# A nanobody against a DUF3127 domain-containing protein, change by change

The target is a DUF3127 domain-containing protein from candidate division TA06 bacterium, and the binder is a nanobody. Residues are numbered sequentially along each chain.

Target sequence: MPERKDPLRVDTVGVTIKIMTEPFVINTTRGYAPAVNVQVQDTGEERTMFIGAKSLADPLQHMVESNGGRFSGLKLSLKKQSDDRYAGYLVDEVKD

Starting nanobody: QVQLQESGGGLVQAGGSLRLSCTASGRTSSIFGMGWFRQAPGKEREFVATVTWFGGITDYADSVKGRFTISRDNAKNTVYLQMNSLKPEDTAVYYCAAFTFGLRPTSDQDFYWGQGTQVTVSS

Backbone model:
Amino acid sequence: MPERKDPLRVDTVGVTIKIMTEPFVINTTRGYAPAVNVQVQDTGEERTMFIGAKSLADPLQHMVESNGGRFSGLKLSLKKQSDDRYAGYLVDEVKD
Amino acid sequence: QVQLQESGGGLVQAGGSLRLSCTASGRTSSIFGMGWFRQAPGKEREFVATVTWFGGITDYADSVKGRFTISRDNAKNTVYLQMNSLKPEDTAVYYCAAFTFGLRPTSDQDFYWGQGTQVTVSS
């Protein structure tokens, strides 16, 4: 079972991450939630990312399906569209 | 909406086996995983096992590793929990959960839950 890390923070500047694990379940104060661990590419920091947000989930689903159903190894560029707390994510797959 | 229906619970003696099933219906195309949780009287609900939908990658609580096996049949939208070497401390209501892409934008609800099936292990 993967170890929970500090939460990933995303703002309008954005972040590039690599998914390091398959989904696992975390017990939070608000109940159980599915998450993955990610590595922030420019710092090497490990973070936990919750994967339930709709604007993240739609592009992630396509990437996962195209990756044989695996989350691990996918690289994403994530940023918030604005500082609005309801702002969605812009999500792109990063290919080398 | 996803609806989940568990089956296969019952009464069994310690050392015995049971197989639970859970079938998903409704908007099942966005499921990326399914799993099992359990709740004993007077305790909080606890994680038991999960399986990823596309890659079949499993994860287990330490208390059930080596005794329980989760598997899936994507064509039937069904997940199974094979429970072997059952102990009295495995007695609980077992809940199926489905993890879906595209949950409601303003909700922190990350799972759909079944109604539960009782498993009772007598000593």

Nobody has measured binding here: every structure and every effect described below is computed by a structure prediction model.

## F54Y + I57K + F101E

Would you keep the F54Y + I57K + F101E variant or drop it?

Drop it; predicted binding suffers badly. In the starting design, F101 in CDR3 nestles among target A57, L60, Q61 and F71, while in CDR2 F54 rests on target G69 and I57 grazes target E22. The variant has no reliable predicted placement, so its new contacts can't be read. F101E probably hurts by putting a negative charge into a largely apolar patch, though the three changes are not separated. The starting design remains the current lead.

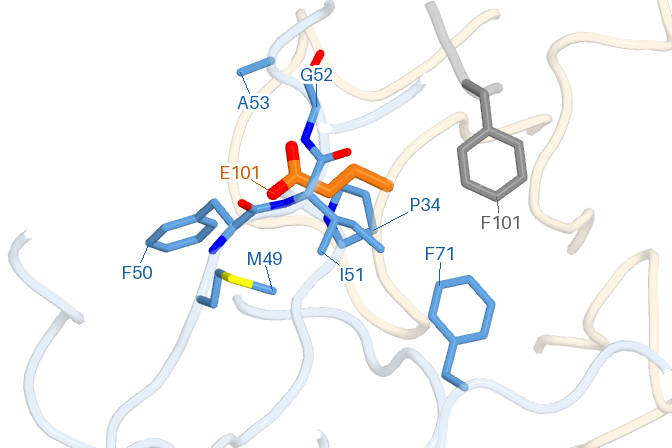
F101E, with the variant laid onto the earlier design's pose, near target P34, I51, A53 and F71; the old side chain is gray, the new one orange and the target's residues blue. Throughout, dashed lines are the polar contacts of just the one model drawn; the discussion ignores those that don't recur across predictions.

## T52N + D59E + D110H + F111Y

What is the expected affinity change for the T52N + D59E + D110H + F111Y variant?

A large decrease. In CDR2, T52 lightly meets target E22 and P23, and D59 lies against target M1. In CDR3, D110 touches target A33 and P34, and F111 covers V25, Y32, A33 and P34 of the target. The model finds no dependable placement for the variant, and the old contacts don't show which change is to blame. The current lead stays.

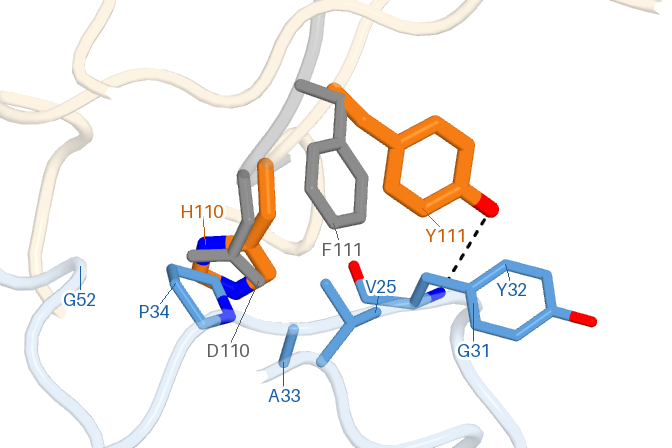
F111Y and D110H, near target V25, Y32, A33 and P34.

## F32M + F54S + L103Y

Does F32M + F54S + L103Y reduce the binder's predicted affinity for the target?

No, it is predicted to raise it, plainly. In CDR1, M32 keeps F32's contacts with target P23, I51 and F71, losing only P34. In CDR2, S54 still rests on target G69. In CDR3, L103 had only a light touch on target G52 and K54, and Y103 has no steady contact. Nearby, unchanged R104 gains a hydrogen bond to the backbone of target G52. Methionine, still apolar, seems to suit the patch that held phenylalanine, but the credit can't be divided. All three changes carry forward in the new current lead.

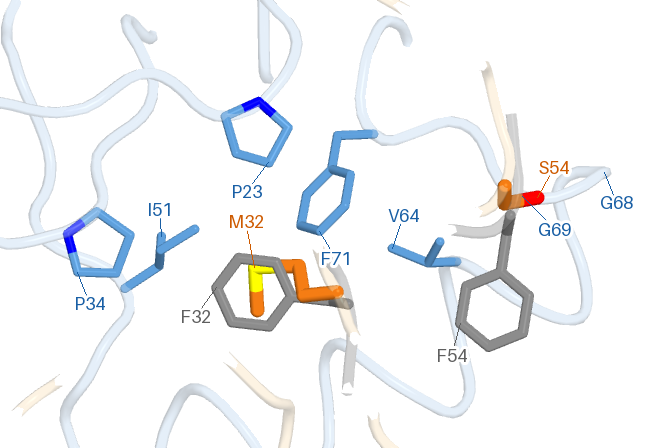
F32M and F54S, near target P23, I51, G69 and F71.

## G55E + F101T + D110L

I'd be thankful to know whether the G55E + F101T + D110L variant loses or gains predicted affinity relative to the current lead.

It loses affinity, by a large predicted margin. F101 now touches target L60, Q61, V64 and F71; G55 in CDR2 sits lightly by target G69 and R70; D110 lies against target A33 and P34. The variant's placement is too uncertain to give new contacts. Threonine is smaller and more polar than phenylalanine, so it probably covers that apolar patch poorly, though its companions may share the blame. The current lead is unchanged.

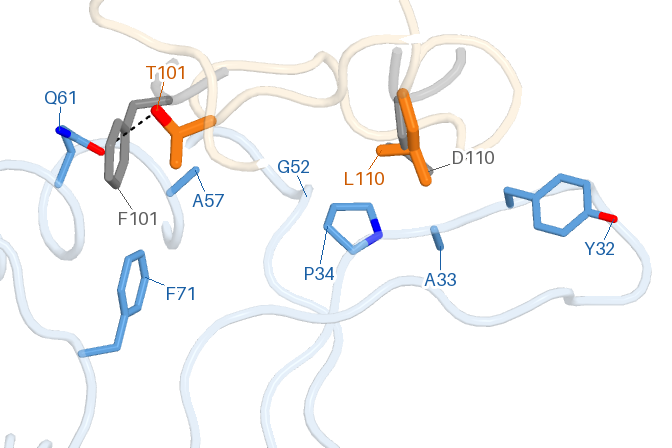
F101T and D110L, near target A33, P34, A57, Q61 and F71.

## G55S + D59H + F99R + F111V

Would you keep the G55S + D59H + F99R + F111V variant or drop it?

Drop it; predicted binding suffers badly. In the current lead, the side chain of D59 hydrogen-bonds to the backbone of target M1, F99 in CDR3 lies on target P23 and P34, and F111 covers target V25, Y32, A33 and P34. G55 is only lightly engaged. No trustworthy placement emerges for the variant. F99R may hurt by bringing a charge to an apolar contact, but four changes arrive together. The current lead stays.

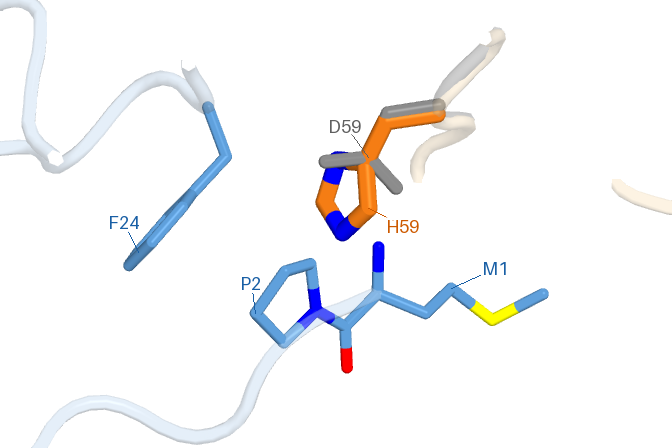
D59H, with the variant laid onto the earlier design's pose, near target M1, P2 and F24.

## G55R + I57L + F101P

What is the expected affinity change for the G55R + I57L + F101P variant?

A large decrease. G55 sits lightly beside target G69 and R70, I57 rests on target E22, and F101 holds its place against target L60, Q61, V64 and F71. The variant again lacks a dependable placement. Proline has no aromatic ring and is smaller than phenylalanine, which may leave the patch underfilled; the other two changes can't be cleared. The current lead remains.

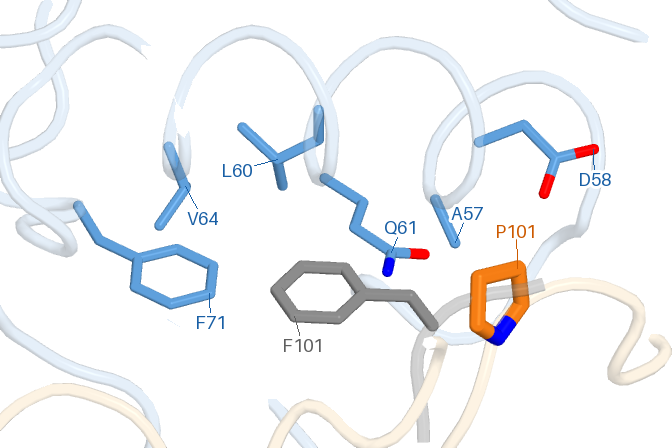
F101P, near target A57, L60, Q61, V64 and F71.

## S30R + G33M + I57V

Does S30R + G33M + I57V reduce the binder's predicted affinity for the target?

No, it is predicted to raise it, by a large margin. In CDR1, S30 merely grazes target Q61, whereas R30 forms a salt bridge with target D58 and a hydrogen bond to Q61. G33 has no steady contact, but M33 reaches target P23, F24 and P34. In CDR2, V57 keeps I57's contact with target E22 and adds R70. The pairing of opposite charges at R30 and D58 likely helps, though the variant doesn't isolate it. All three changes join the new current lead.

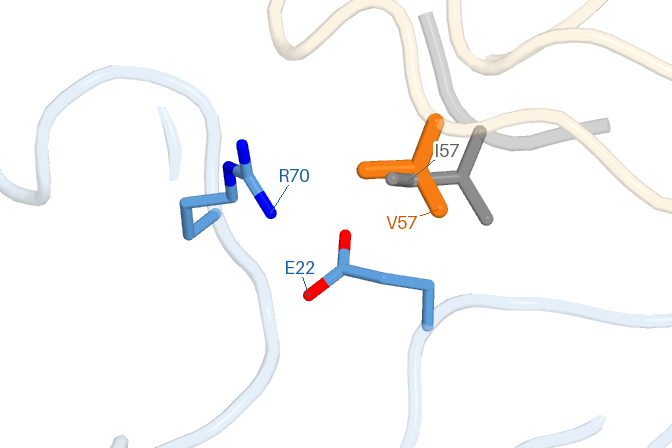
I57V, near target E22 and R70.

## M32L + F99W + F101M + P105D

I'd be thankful to know whether the M32L + F99W + F101M + P105D variant loses or gains predicted affinity relative to the current lead.

It loses affinity, a plain predicted drop. L32 gives up M32's contact with target P23 but keeps P34, I51 and F71. W99 keeps target V25 and Y32, adding P34 and a hydrogen bond to the backbone of Y32. In CDR3, D105 replaces a light touch on target K54 with hydrogen bonds to target S55. M101, however, keeps only A57 and Q61, losing L60 and F71. That lost apolar contact may outweigh the gains. The current lead stays.

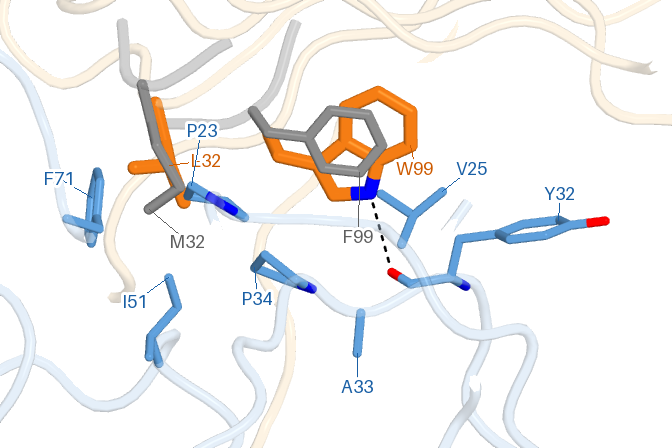
M32L and F99W, near target P23, V25, Y32, P34, I51 and F71.

## T100V

Would you keep the T100V variant or drop it?

Either way; predicted binding doesn't shift. Residue 100, in CDR3, has no steady target contact as threonine or as valine. Swapping a side chain that doesn't reach the target plausibly matters little. The variant is not adopted, so T100 stays in the current lead.

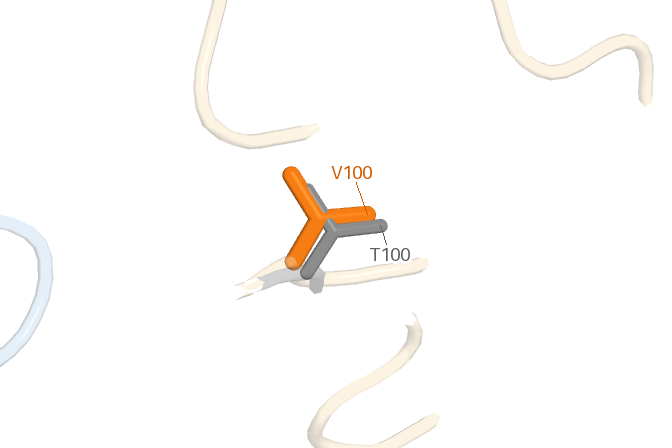
T100V, with no target residue close enough to be drawn.

## F111L

What is the expected affinity change for the F111L variant?

An increase, and a plain one. By now F111 only brushes target Y32, and L111 does the same. Elsewhere, M32 even loses its contact with target F71. The contacts therefore don't explain the gain, but as a single change it belongs to F111L alone. L111 goes into the new current lead.

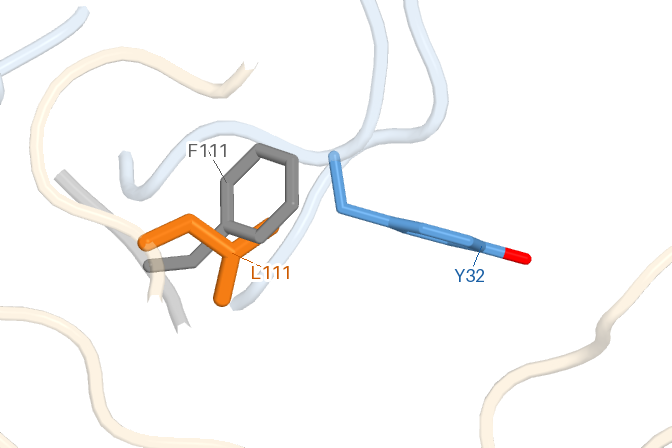
F111L, near target Y32.

## T52V + Y103F + S107G

Does T52V + Y103F + S107G reduce the binder's predicted affinity for the target?

No, it is predicted to leave it about as it is. V52 keeps T52's contact with target P23 and adds F71. F103 gives up Y103's contact with target K54, and residue 107 in CDR3 touches nothing steadily before or after. Around target G69, S54 gains a hydrogen bond while G55 loses one. Small gains and losses may simply offset each other. The current lead is kept.

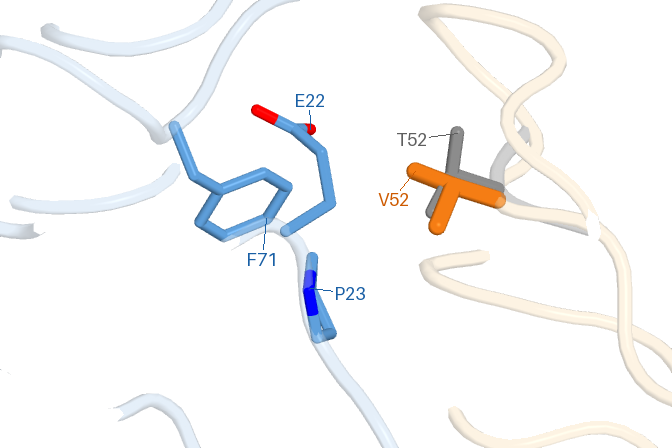
T52V, near target E22, P23 and F71.

## M33L + F99R + G102S + S107K

I'd be thankful to know whether the M33L + F99R + G102S + S107K variant loses or gains predicted affinity relative to the current lead.

It loses affinity, by a large predicted margin. M33 lies on target P23 and P34, and F99 on V25, Y32 and P34. G102 in CDR3 makes light contacts around target G52, while S107 makes none that last. The variant's placement can't be relied on. Arginine's charge again looks ill-suited to the apolar surroundings of residue 99, but the changes are not separated. The current lead remains.

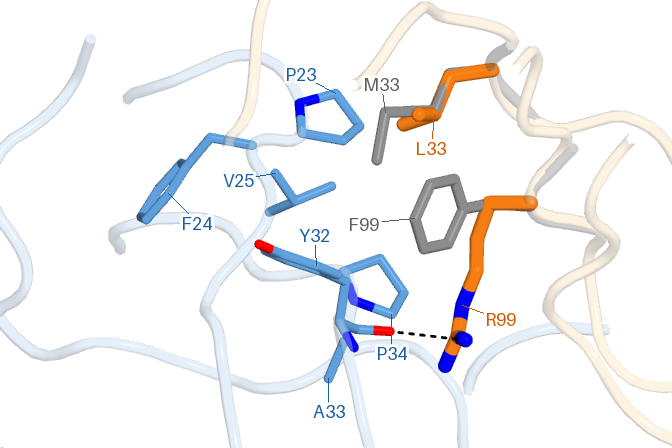
F99R and M33L, near target P23, F24, V25, Y32 and P34.

## S54I + D59N + S107I + D108N

Would you keep the S54I + D59N + S107I + D108N variant or drop it?

Either way; predicted binding doesn't shift. I54 rests on target G69 as S54 does. N59 keeps its contact with target M1, but its hydrogen bond moves from the backbone of M1 to that of P23. I107 and N108, both in CDR3, pick up only light touches on target A53 and A33. Asparagine is close to aspartate in size and still polar, which may be why it copes here. The variant is not adopted.

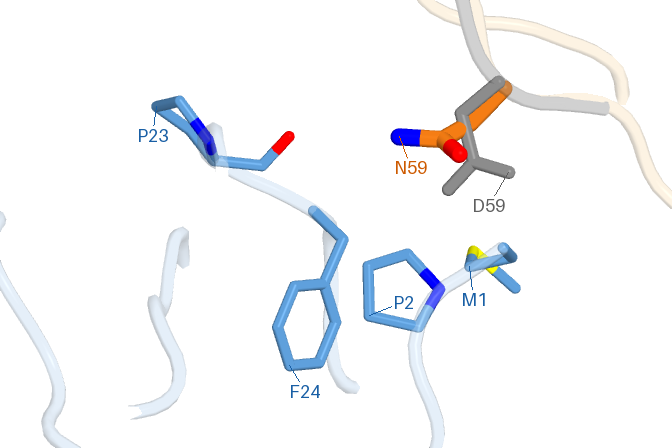
D59N, near target M1, P2, P23 and F24.

## S54N + T100V + R104V + D110N

What is the expected affinity change for the S54N + T100V + R104V + D110N variant?

An increase, and a plain one. D110 by now only skims target G52; N110 lies against target P34 and F50 and hydrogen-bonds to the backbone of G52. N54 keeps the contact with target G69. Residues 100 and 104 have no steady contact before or after, and T100V alone made no difference earlier. Uncharged but polar, asparagine may suit this mixed spot better than aspartate, though the variant doesn't prove it. All four changes enter the new current lead.

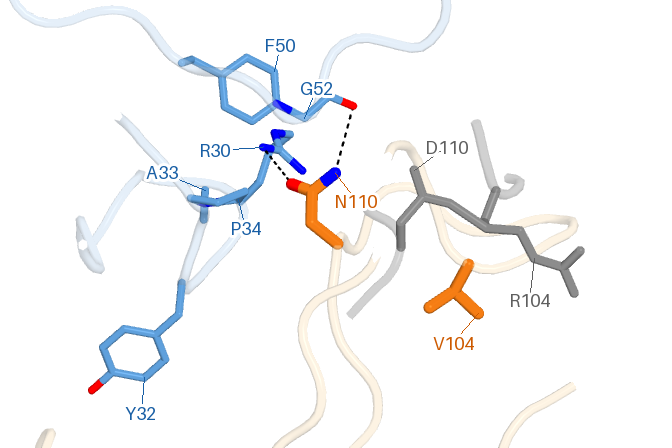
D110N and R104V, near target Y32, P34, F50 and G52.

## S29E + G102S + D108Y

Does S29E + G102S + D108Y reduce the binder's predicted affinity for the target?

Yes, it is predicted to reduce it greatly. E29 in CDR1 keeps the backbone hydrogen bond to target Q61. S102 trades light touches on target G52, A53 and A57 for contact with K54. Y108 lies on target F50 but loses the backbone hydrogen bond that D108 makes to target R30. That loss may contribute, yet the contacts don't fully account for so large a drop. The current lead stays.

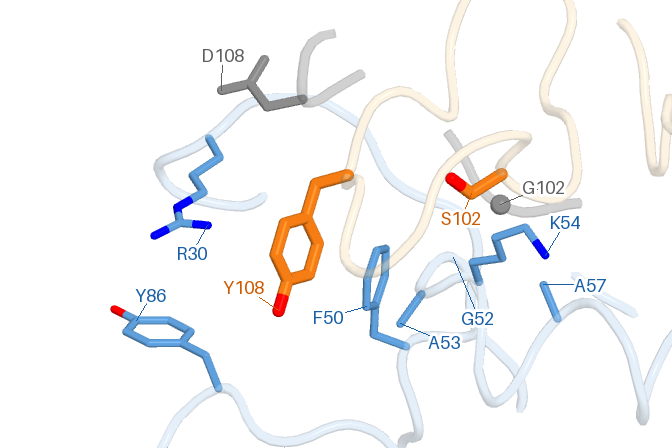
G102S and D108Y, near target R30, F50, G52, A53 and K54.

## S29T + R30G + D108A

I'd be thankful to know whether the S29T + R30G + D108A variant loses or gains predicted affinity relative to the current lead.

It loses affinity, by a large predicted margin. G30 no longer has the salt bridge to target D58 or the hydrogen bond to Q61, and only grazes Q61. T29 and A108 lose the backbone hydrogen bonds made by S29 to target Q61 and by D108 to target R30. Glycine has no side chain to offer D58 a positive charge, a likely part of the harm. The current lead is unchanged.

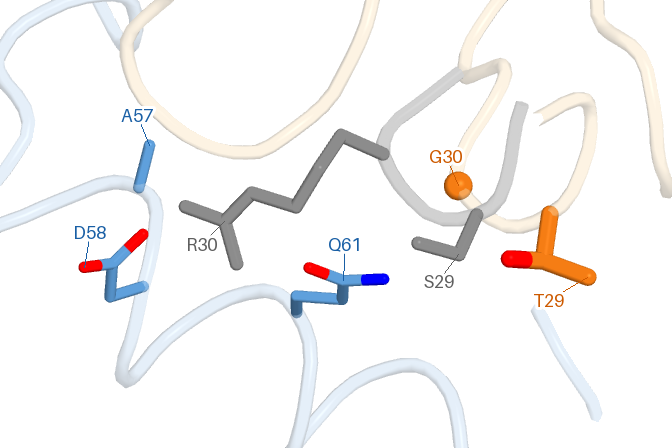
R30G and S29T, near target A57, D58 and Q61.

## S29T + D59N + F101Q + D108N

Would you keep the S29T + D59N + F101Q + D108N variant or drop it?

Drop it; predicted binding suffers badly. Q101 hydrogen-bonds to target Q61 and still touches A57, but loses L60 and F71. T29 and N108 only graze target Q61 and R30, without their backbone hydrogen bonds, and N59 touches target M1 without D59's hydrogen bond. Polar glutamine is probably a weak substitute for an aromatic ring beside L60 and F71, though the other losses may count too. The current lead stays.

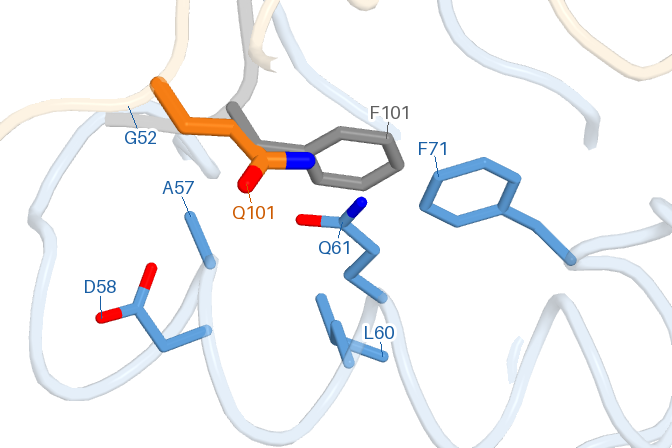
F101Q, near target A57, L60, Q61 and F71.

## M33G + V57I + N110D

What is the expected affinity change for the M33G + V57I + N110D variant?

A large decrease. All three changes restore residues of the starting design. G33 loses M33's contacts with target P23 and P34, I57 keeps target E22 but loses R70, and D110 drops N110's contacts with P34, F50 and G52 to skim G31 and Y32. Without a side chain, glycine can't cover the prolines, which probably accounts for part of the fall. The current lead holds.

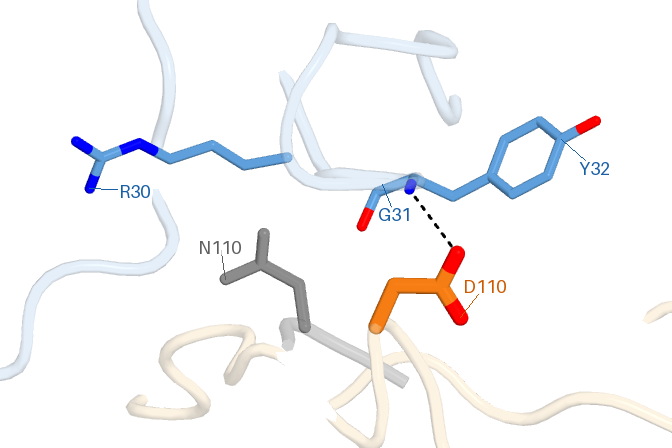
N110D, with the old binder laid onto the new pose, near target R30, G31 and Y32.

## Which design finishes best?

The S54N + T100V + R104V + D110N variant does, built on the earlier adopted changes, and it is predicted to bind far better than the start. Against that start it carries S30R, F32M, G33M, F54N, I57V, T100V, L103Y, R104V, D110N and F111L.

Final nanobody: QVQLQESGGGLVQAGGSLRLSCTASGRTSRIMMMGWFRQAPGKEREFVATVTWNGGVTDYADSVKGRFTISRDNAKNTVYLQMNSLKPEDTAVYYCAAFVFGYVPTSDQNLYWGQGTQVTVSS

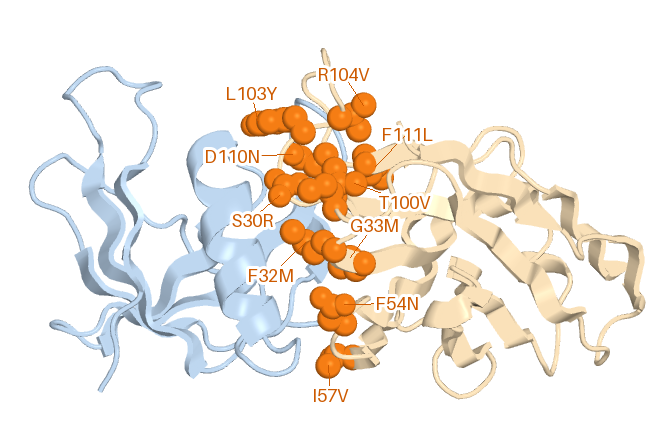
The whole final complex, with the target pale blue, the binder pale orange, and the side chains that differ from the start as orange spheres.

## What does this target want from a binder?

The predictions favor a large, apolar, aromatic side chain at 101, against target A57, L60, Q61 and F71. Glutamate, threonine, proline, methionine and glutamine all appear there in variants predicted to be worse, though always in company. Residue 99 also favors an aromatic, over target V25, Y32, A33 and P34; arginine falls badly twice, while tryptophan's own effect is unresolved.

In CDR1, they favor a positive charge at 30 to meet target D58, and apolar methionines at 32 and 33 over target P23 and P34. At 110, asparagine looks better than aspartate, and at 111 leucine beats phenylalanine, for reasons the contacts don't reveal.

Some spots are looser. Serine, isoleucine and asparagine all pass at 54, beside target G69, and valine at 100 changes nothing by itself. Glycine at 55 is best left alone, since every replacement sits in a failed set. Aspartate at 59 is the safer choice, as asparagine has mixed results. Keeping the backbone hydrogen bonds at 29 and 108 also seems prudent.

Above all, avoid putting charged or small polar side chains where the target offers an apolar patch.